# Nanobody substitutions against the protease inhibitor Inh

The target is Inh, a protease inhibitor from Burkholderiaceae. The site spans several strands and their neighboring loops, offering acidic side chains, hydrophobic patches and exposed backbone.

Target sequence: MKILKSIPLGCALIVFSHSVGAFSHSFNGEWDWRDAPISRTFSVDLKQHGRKLRGQYCAVAQNGNRVDCDDEENSNIEGDIDAAGQSATVSFSSFFGAKNGKAKIKMSDGRLIWHIIKNPTGGEFYAPSDAILDRH

Starting nanobody (VHH, 118 residues): QVQLQESGGGLVQAGGSLRLSCTTSGFTSGILVLSWFRQAPGEEREFVGRIVKKFGRTRYADSVKGRFTISRDNAKNTFYLQMNSLKTEDTAVYYCAAYDKRSGENYWGQGTQVTVSS

Structure prediction before any mutation:
């Protein structure tokens, strides 16, 4: 739909050419750490709405002896996508009771880069410090 | 009560195949991760492989990669370990294990013996 490129007095409505597909879904989806060490698995489900990012991770450690995952759809990741649209700083908790973790999530070459900035505290957690995840 | 039961073990000649089953019951939520381990006499229990519900993601120990495959049948609450190209060093008791979120504990089956003869 074509919208006026210039707006009359007092209001500027801009016709945005439709490149919405390029940035409206860049973080959305299911992401998997394919090159994880053999003892570990890490995946993240992300939902993006505007500049808000929410999600849930599943982190497995010790060859399956620690399952830091939820069997329901409870989010444990939330944060904001930065103004450039290529990264987000998120707060996260573990499913073992650790709280107030911070991580950077970055999109690079179609892959999701996960990096913990601040470890959550008050419990155990098994999310890796660093992972490069591929879209499933 | 959470239970895991292995079956399908037995005697097989080197180069042969076996399929082990792990039947599960009593988990109040779905099993998110199921793992296979094995233990030979006088040795520590060794990781064989696991399947994660998310994406059906599997991981295998290097000693079995390419020869063993884990799968699941959700309708039967059963997981399988398909073992091909068996070697005498695969002789062990095989265990399945799953984490139960409610209790915070891992549960283990009683094991099934696999013996590979030359």
């Amino acid at each position: 739909m074509k919208i006026l490129k210039s707006i009359p007095l007092g209001c500027a409505l801009i016709v945005f050419s439709h490149s919405v597909g390029a940035f409206s879904h860049s973080f959305n989806g299911e992401w998997d750490w394919r090159d994880a060490p053999i003892s570990r698995t890490f995946s993240v489900d992300l939902k993006q709405h505007g500049r808000k990012l929410r999600g849930q991770y599943c982190a497995v450690a010790q060859n399956g002896n620690r399952v830091d995952c939820d069997d329901e759809e409870n989010s444990n990741i939330e944060g904001d996508i930065d103004a450039a649209g290529q990264s987000a700083t998120v707060s996260f908790s573990s499913f073992f009771g650790a709280k107030n973790g911070k991580a950077k999530i970055k999109m690079s070459d179609g892959r999701l880069i996960w990096h913990i900035i601040k470890n959550p505290t008050g419990g155990e957690f098994y999310a890796p410090s660093d992972a490069i995840l591929d879209r499933h | 009560q959470v239970q895991l039961q292995e079956s399908g073990g037995g005697l097989v000649q080197a180069g042969g195949s076996l399929r082990l089953s792990c039947t599960t019951s009593g988990f109040t939520s779905g099993i998110l991760v199921l793992s296979w381990f094995r233990q030979a006499p006088g040795e520590e229990r060794e990781f064989v492989g696991r399947i994660v519900k998310k994406f059906g993601r599997t991981r295998y120990a290097d000693s079995v990669k390419g020869r063993f495959t884990i799968s699941r049948d959700n309708a039967k609450n059963t997981f399988y370990l398909q073992m091909n190209s068996l070697k005498t060093e695969d002789t062990a008791v095989y265990y399945c294990a799953a984490y139960d979120k409610r209790s915070g504990e891992n549960y283990w089956g009683q094991g099934t013996q696999v013996t590979v003869s030359s």

Every structure and outcome here is computed, and none rests on a measurement. Numbering is sequential along each chain and follows no antibody scheme. All substitutions are in the binder, each made on the running best, which is initially the starting design.

## 1. Y to V at position 99

Y99 in CDR3 rests against target V67. What does a smaller, branched side chain do?

Prediction: The substitution is predicted to be harmless, and the running best stays. V99 touches target N65 and V67, so the ring appears dispensable.

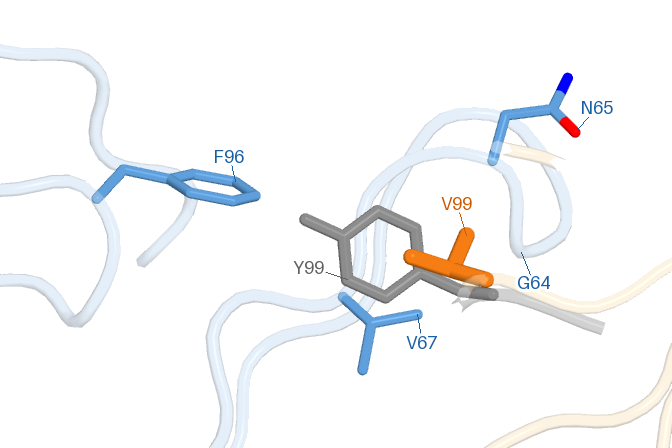
Y to V at position 99, with the old side chain gray, the new one orange, and target G64, N65, V67 and F96 blue. Throughout, dashed lines are the polar contacts of just the one model drawn; a bond that most other predictions lack is treated as absent in the text.

## 2. R to H at position 50

R50 in CDR2 hydrogen-bonds to target T41 and the backbone of I38 and R40. How does histidine compare?

Prediction: It is disfavored by the calculation. H50 only grazes target T41, V60, N63 and G64, probably lacking the reach for arginine's bonds.

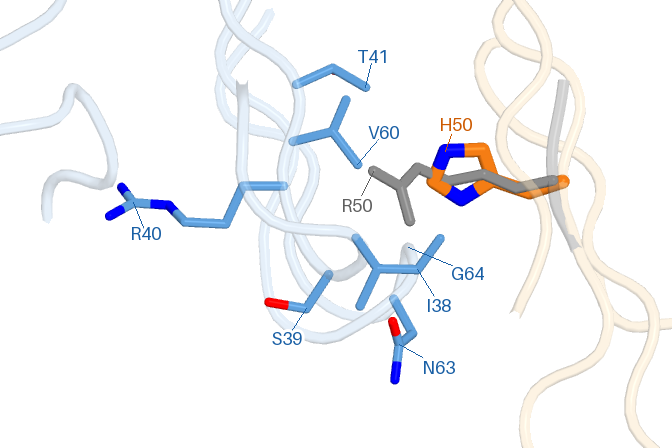
R to H at position 50, with target I38, R40 and T41.

## 3. F to R at position 55

F55 in CDR2 lies against target E30, D32, S43 and H136. What follows from a positive charge here?

Prediction: The modelled interaction gets much weaker. The nanobody sits differently, with R55 touching target D71 and E73 and bonding to the E72 backbone. Aromatic packing seems to matter more here than complementing nearby acids.

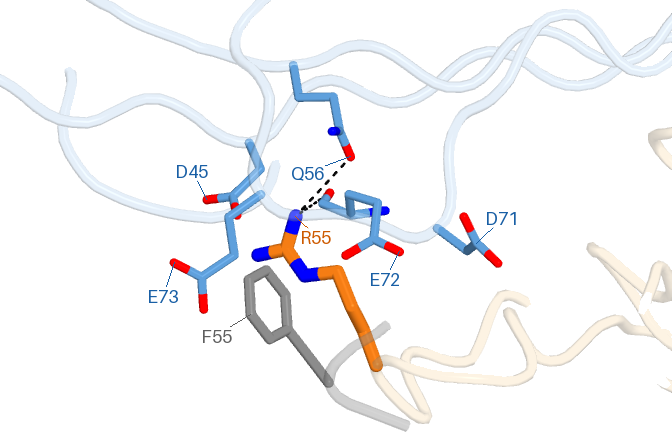
F to R at position 55, the old binder overlaid on the new pose, with target D71, E72 and E73.

## 4. D to S at position 100

D100 in CDR3 has no lasting target contact. Does serine make a difference?

Prediction: It is favored by the calculation and joins the running best. S100 also lacks a steady partner, but binder R50, K54 and K101 gain packing against target V60, C58 and D71, respectively, while binder S35 and R57 lose backbone bonds. Removing a negative charge may suit this acidic site.

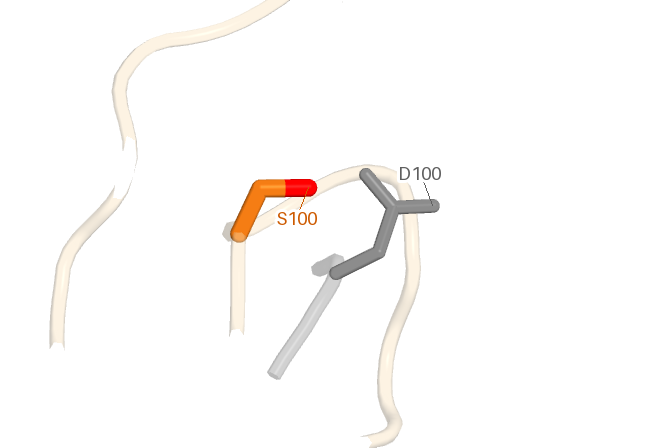
D to S at position 100, with no target residue near enough to show.

## 5. S to Y at position 35

S35 in CDR1 now just brushes target N63 and G64. How does a large ring fare?

Prediction: It is strongly disfavored by the calculation. No reliable binding arrangement emerges, possibly because tyrosine has too little room.

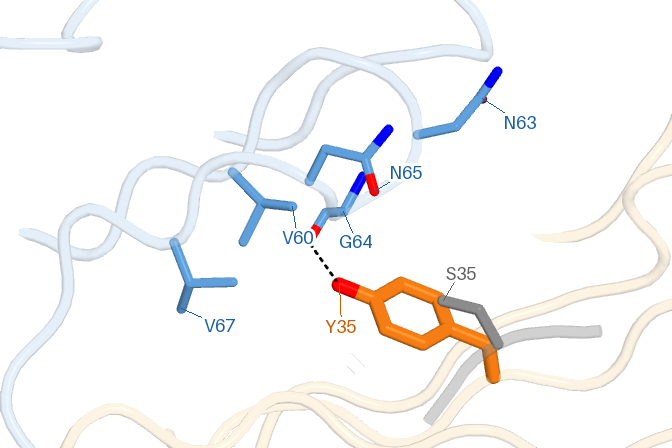
S to Y at position 35, with target N63, G64 and N65.

## 6. R to N at position 59

R59 in CDR2 hydrogen-bonds to the backbone of target W33. What happens with a short, neutral amide?

Prediction: It is expected to reduce affinity greatly. N59 hardly reaches target I38 and T41, and binder R50 loses its hold on target T41 and V60. Length or charge at position 59 may steady neighboring contacts.

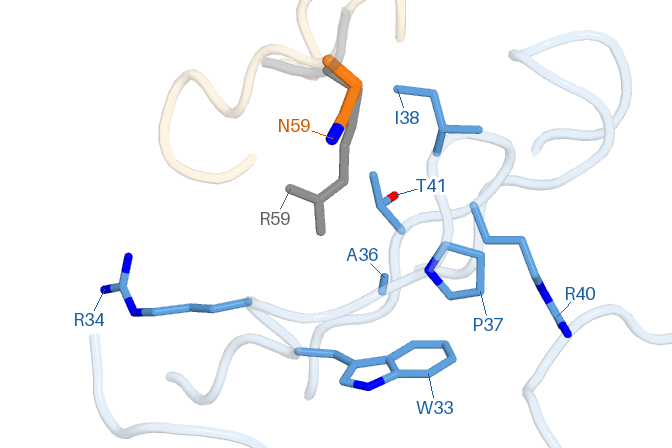
R to N at position 59, with target W33, I38 and T41.

## 7. R to Y at position 57

R57 in CDR2 forms a salt bridge with target D32 and touches T41, but lies near the target's positive R34. How does uncharged tyrosine compare?

Prediction: It is inferior by the score. Y57 lies against target D32, S43 and H136, but losing the salt bridge probably outweighs any relief from repulsion.

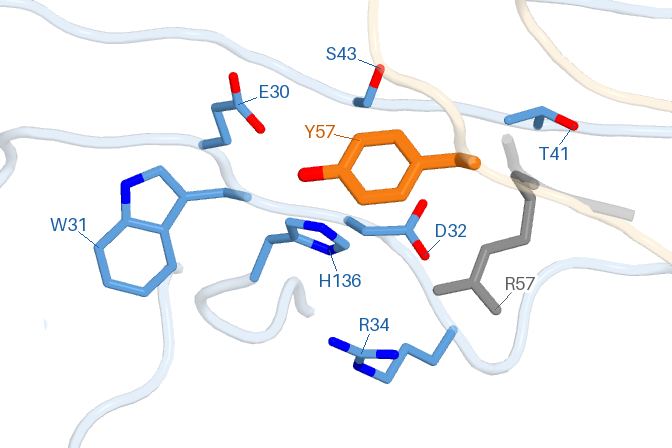
R to Y at position 57, with target D32, R34, S43 and H136.

## 8. G to Y at position 30

G30 in CDR1 makes only glancing contact with target D71. What does added bulk do?

Prediction: The modelled interaction is essentially unchanged, so glycine stays. Y30 finds no steady partner. Binder K53 gains a salt bridge to target D71 while binder K54 loses one to target D45, changes that may cancel.

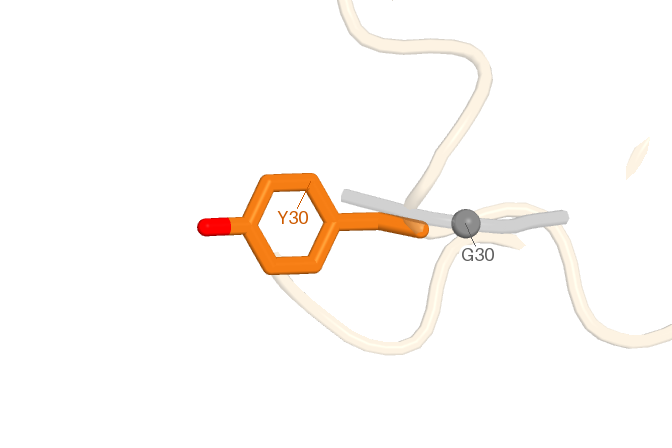
G to Y at position 30, the old binder overlaid on the new pose, with no target residue near enough to show.

## 9. R to N at position 50

Besides bonding to target I38, R40 and T41, R50 now leans on target V60 and N63. How does asparagine fare?

Prediction: It is predicted to be harmful. N50 merely skims target N63 and G64, suggesting that polarity without length cannot maintain the bonds.

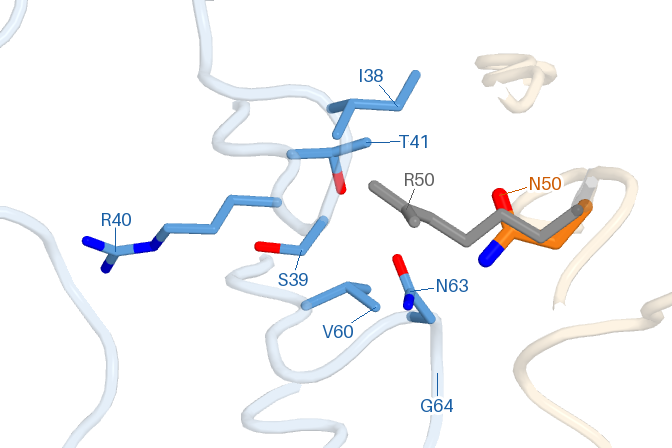
R to N at position 50, with target I38, R40, T41 and N63.

## 10. Y to L at position 99

Y99 currently contacts target N65 and V67. What is the effect of leucine?

Prediction: The two are about level by the score, and tyrosine stays. L99 touches target N65, and the pose shifts, parting binder V33 from target V60 and V67 while binder K53 pairs with target D71. Again the ring seems optional.

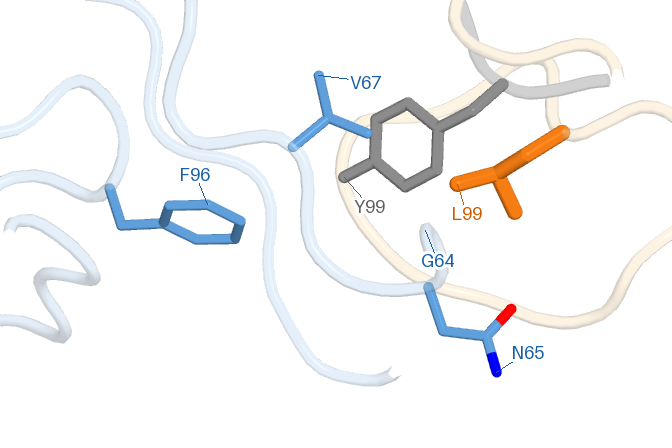
Y to L at position 99, with target N65 and V67.

## 11. R to K at position 59

R59 bonds to the target backbone at W33. What happens when lysine takes its place?

Prediction: The substitution is predicted to be harmless, leaving the running best as it is. K59 bonds to the backbone of target A36 instead, so another long, positive donor apparently suffices.

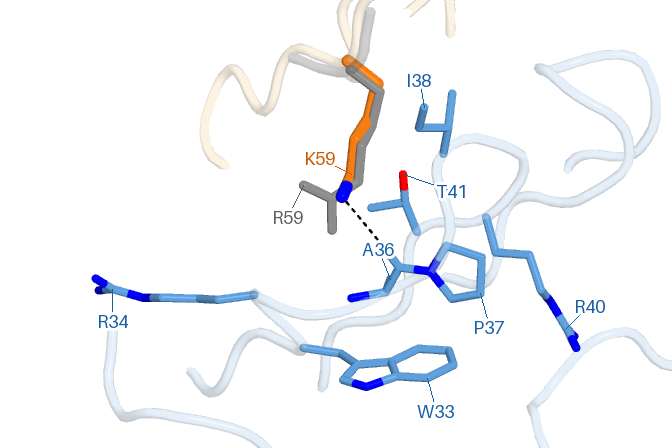
R to K at position 59, with target W33 and A36.

## 12. R to S at position 50

R50 links target I38, R40 and T41 with V60 and N63. How does a small hydroxyl side chain do?

Prediction: It is far inferior by the score. The nanobody cannot be placed with confidence, plausibly because serine cannot span those contacts.

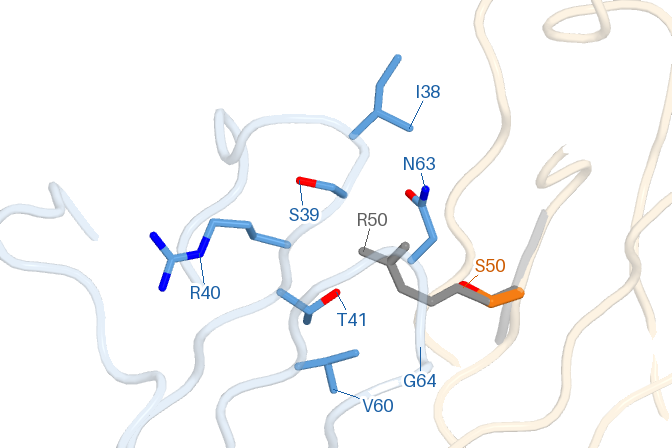
R to S at position 50, overlaid on the earlier pose, with target I38, R40 and T41.

## 13. R to F at position 59

R59 donates a hydrogen bond to the backbone of target W33. What does a nonpolar ring bring?

Prediction: The modelled interaction gets weaker. F59 meets target T41 but cannot donate that bond, and binder F47 and R50 lose contacts. Its packing may explain why it costs less than asparagine.

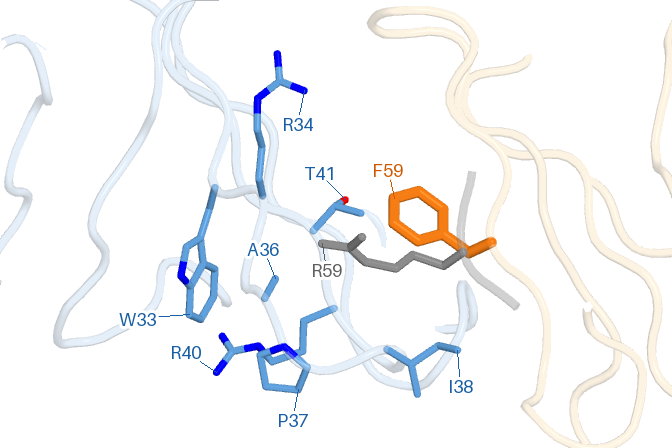
R to F at position 59, with target W33, I38 and T41.

## 14. V to F at position 33

V33 in CDR1 sits against target V60 and V67. How does phenylalanine fare on this hydrophobic patch?

Prediction: It is predicted to be very harmful. No dependable pose is found, perhaps because the broad, rigid ring does not fit.

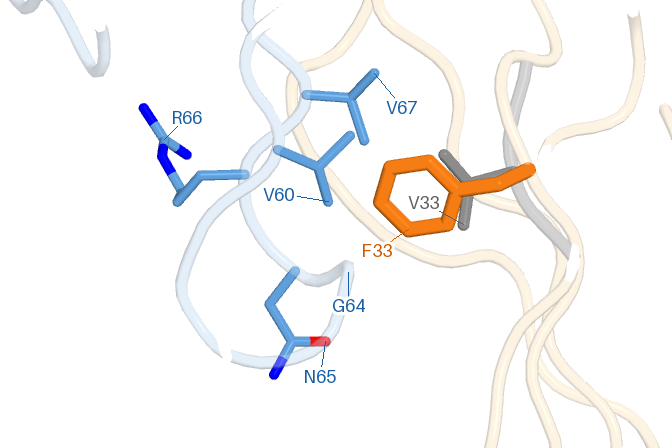
V to F at position 33, overlaid on the earlier pose, with target V60 and V67.

## 15. V to M at position 33

V33 still contacts target V60 and V67. What about methionine?

Prediction: It is expected to enhance affinity and enters the running best. M33 keeps both contacts and adds target G64, while binder K54 switches its salt bridge from target D45 to E73. A flexible, unbranched chain probably fills space that a ring cannot enter.

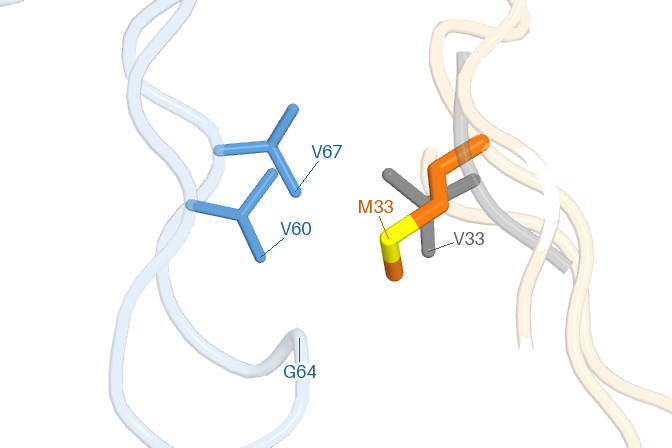
V to M at position 33, with target V60, G64 and V67.

## 16. F to W at position 55

F55 now rests on target S43, D45 and C58. What does a larger aromatic do?

Prediction: The modelled interaction gets stronger, and W55 is carried forward. It retains those partners and adds target V44, Q56 and Y57. The wider indole likely covers the strand surface more fully.

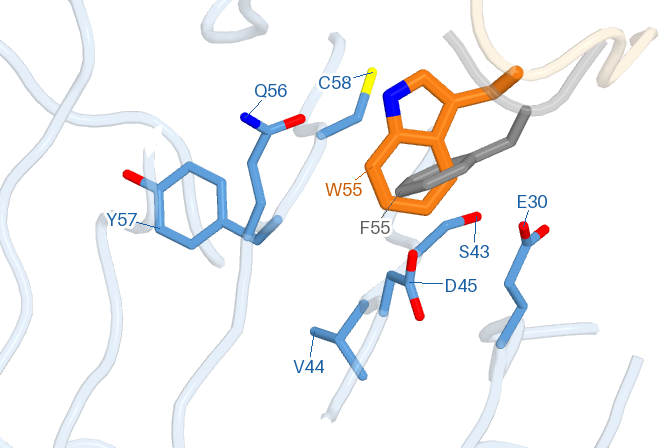
F to W at position 55, with target S43, V44, D45, Q56, Y57 and C58.

## 17. R to S at position 50

With binder M33 and W55 in place, R50 bonds to target I38, R40 and T41 and touches V60. How does serine fare in this setting?

Prediction: It is disfavored by the calculation, though less severely than in step 12. S50 has no lasting target contact, and binder R59 trades backbone bonds at target A36 and P37 for one at I38. Added packing elsewhere may cushion the loss.

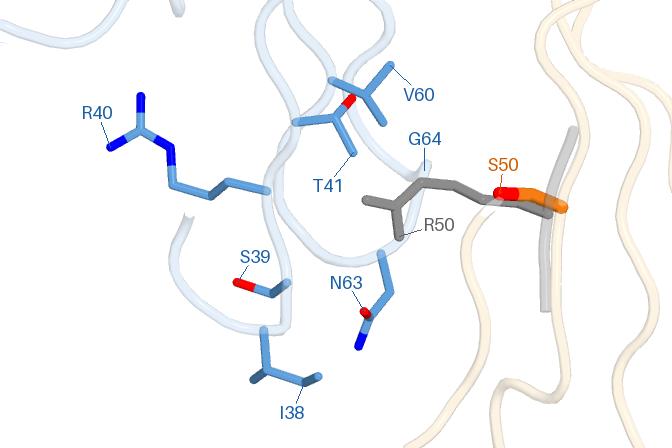
R to S at position 50, with target I38, R40, T41 and V60.

## 18. R to H at position 57

R57 now forms salt bridges with target E30 and D32 and a hydrogen bond with H136. How does histidine compare?

Prediction: It is expected to reduce affinity. H57 hydrogen-bonds to target E30, D32 and S43 and touches H136, but a mostly neutral ring apparently cannot replace the charge pairing.

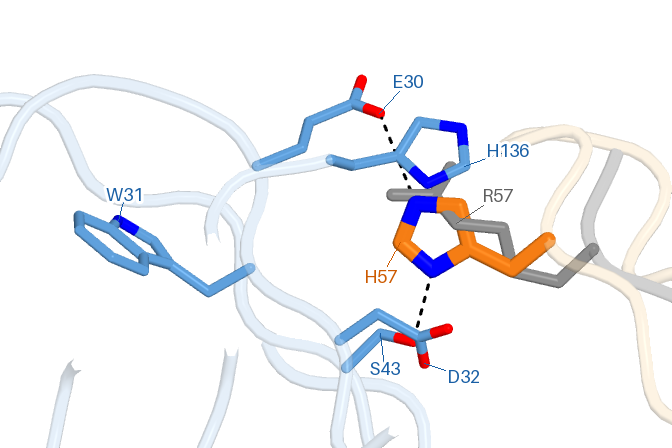
R to H at position 57, with target E30, D32, S43 and H136.

## The overall best design

The design from step 16 is far superior to the start by the score and has a confidently predicted interface. It carries V to M at position 33, F to W at position 55 and D to S at position 100.

Final sequence: QVQLQESGGGLVQAGGSLRLSCTTSGFTSGILMLSWFRQAPGEEREFVGRIVKKWGRTRYADSVKGRFTISRDNAKNTFYLQMNSLKTEDTAVYYCAAYSKRSGENYWGQGTQVTVSS

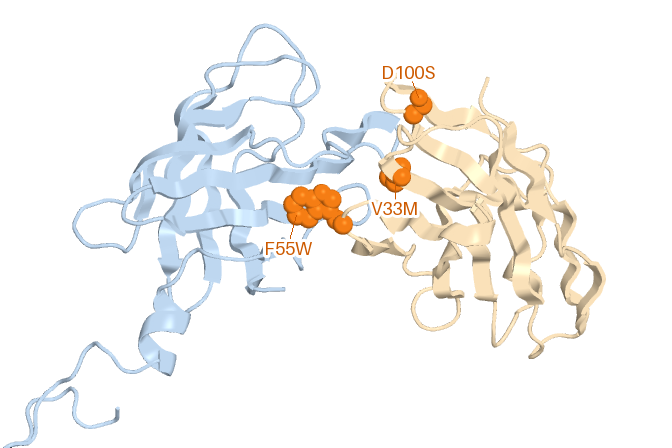
The final complex, with the target pale blue, the binder pale orange and the side chains that differ from the start as orange spheres.

## What this target wants from a binder

The predictions favor long, positive side chains in CDR2. R50 reaches target T41 and the backbone of I38 and R40, while R57 pairs with target E30 and D32. R59 bonds to the target backbone at A36, P37 and R40, and lysine is tolerated in its place. Binder K54 and K101 meet the target's acidic loop from D70 to E73, though neither is tested by substitution.

For packing, the calculation prefers flexible methionine at position 33, against target V60, G64 and V67, and broad tryptophan at position 55, across the strands. Serine is favored over aspartate at position 100 despite having no steady contact, while positions 30 and 99 tolerate the substitutions tried.

The predictions argue against bulky rings at positions 33 and 35, arginine at position 55, and uncharged replacements for the arginines at positions 50, 57 and 59.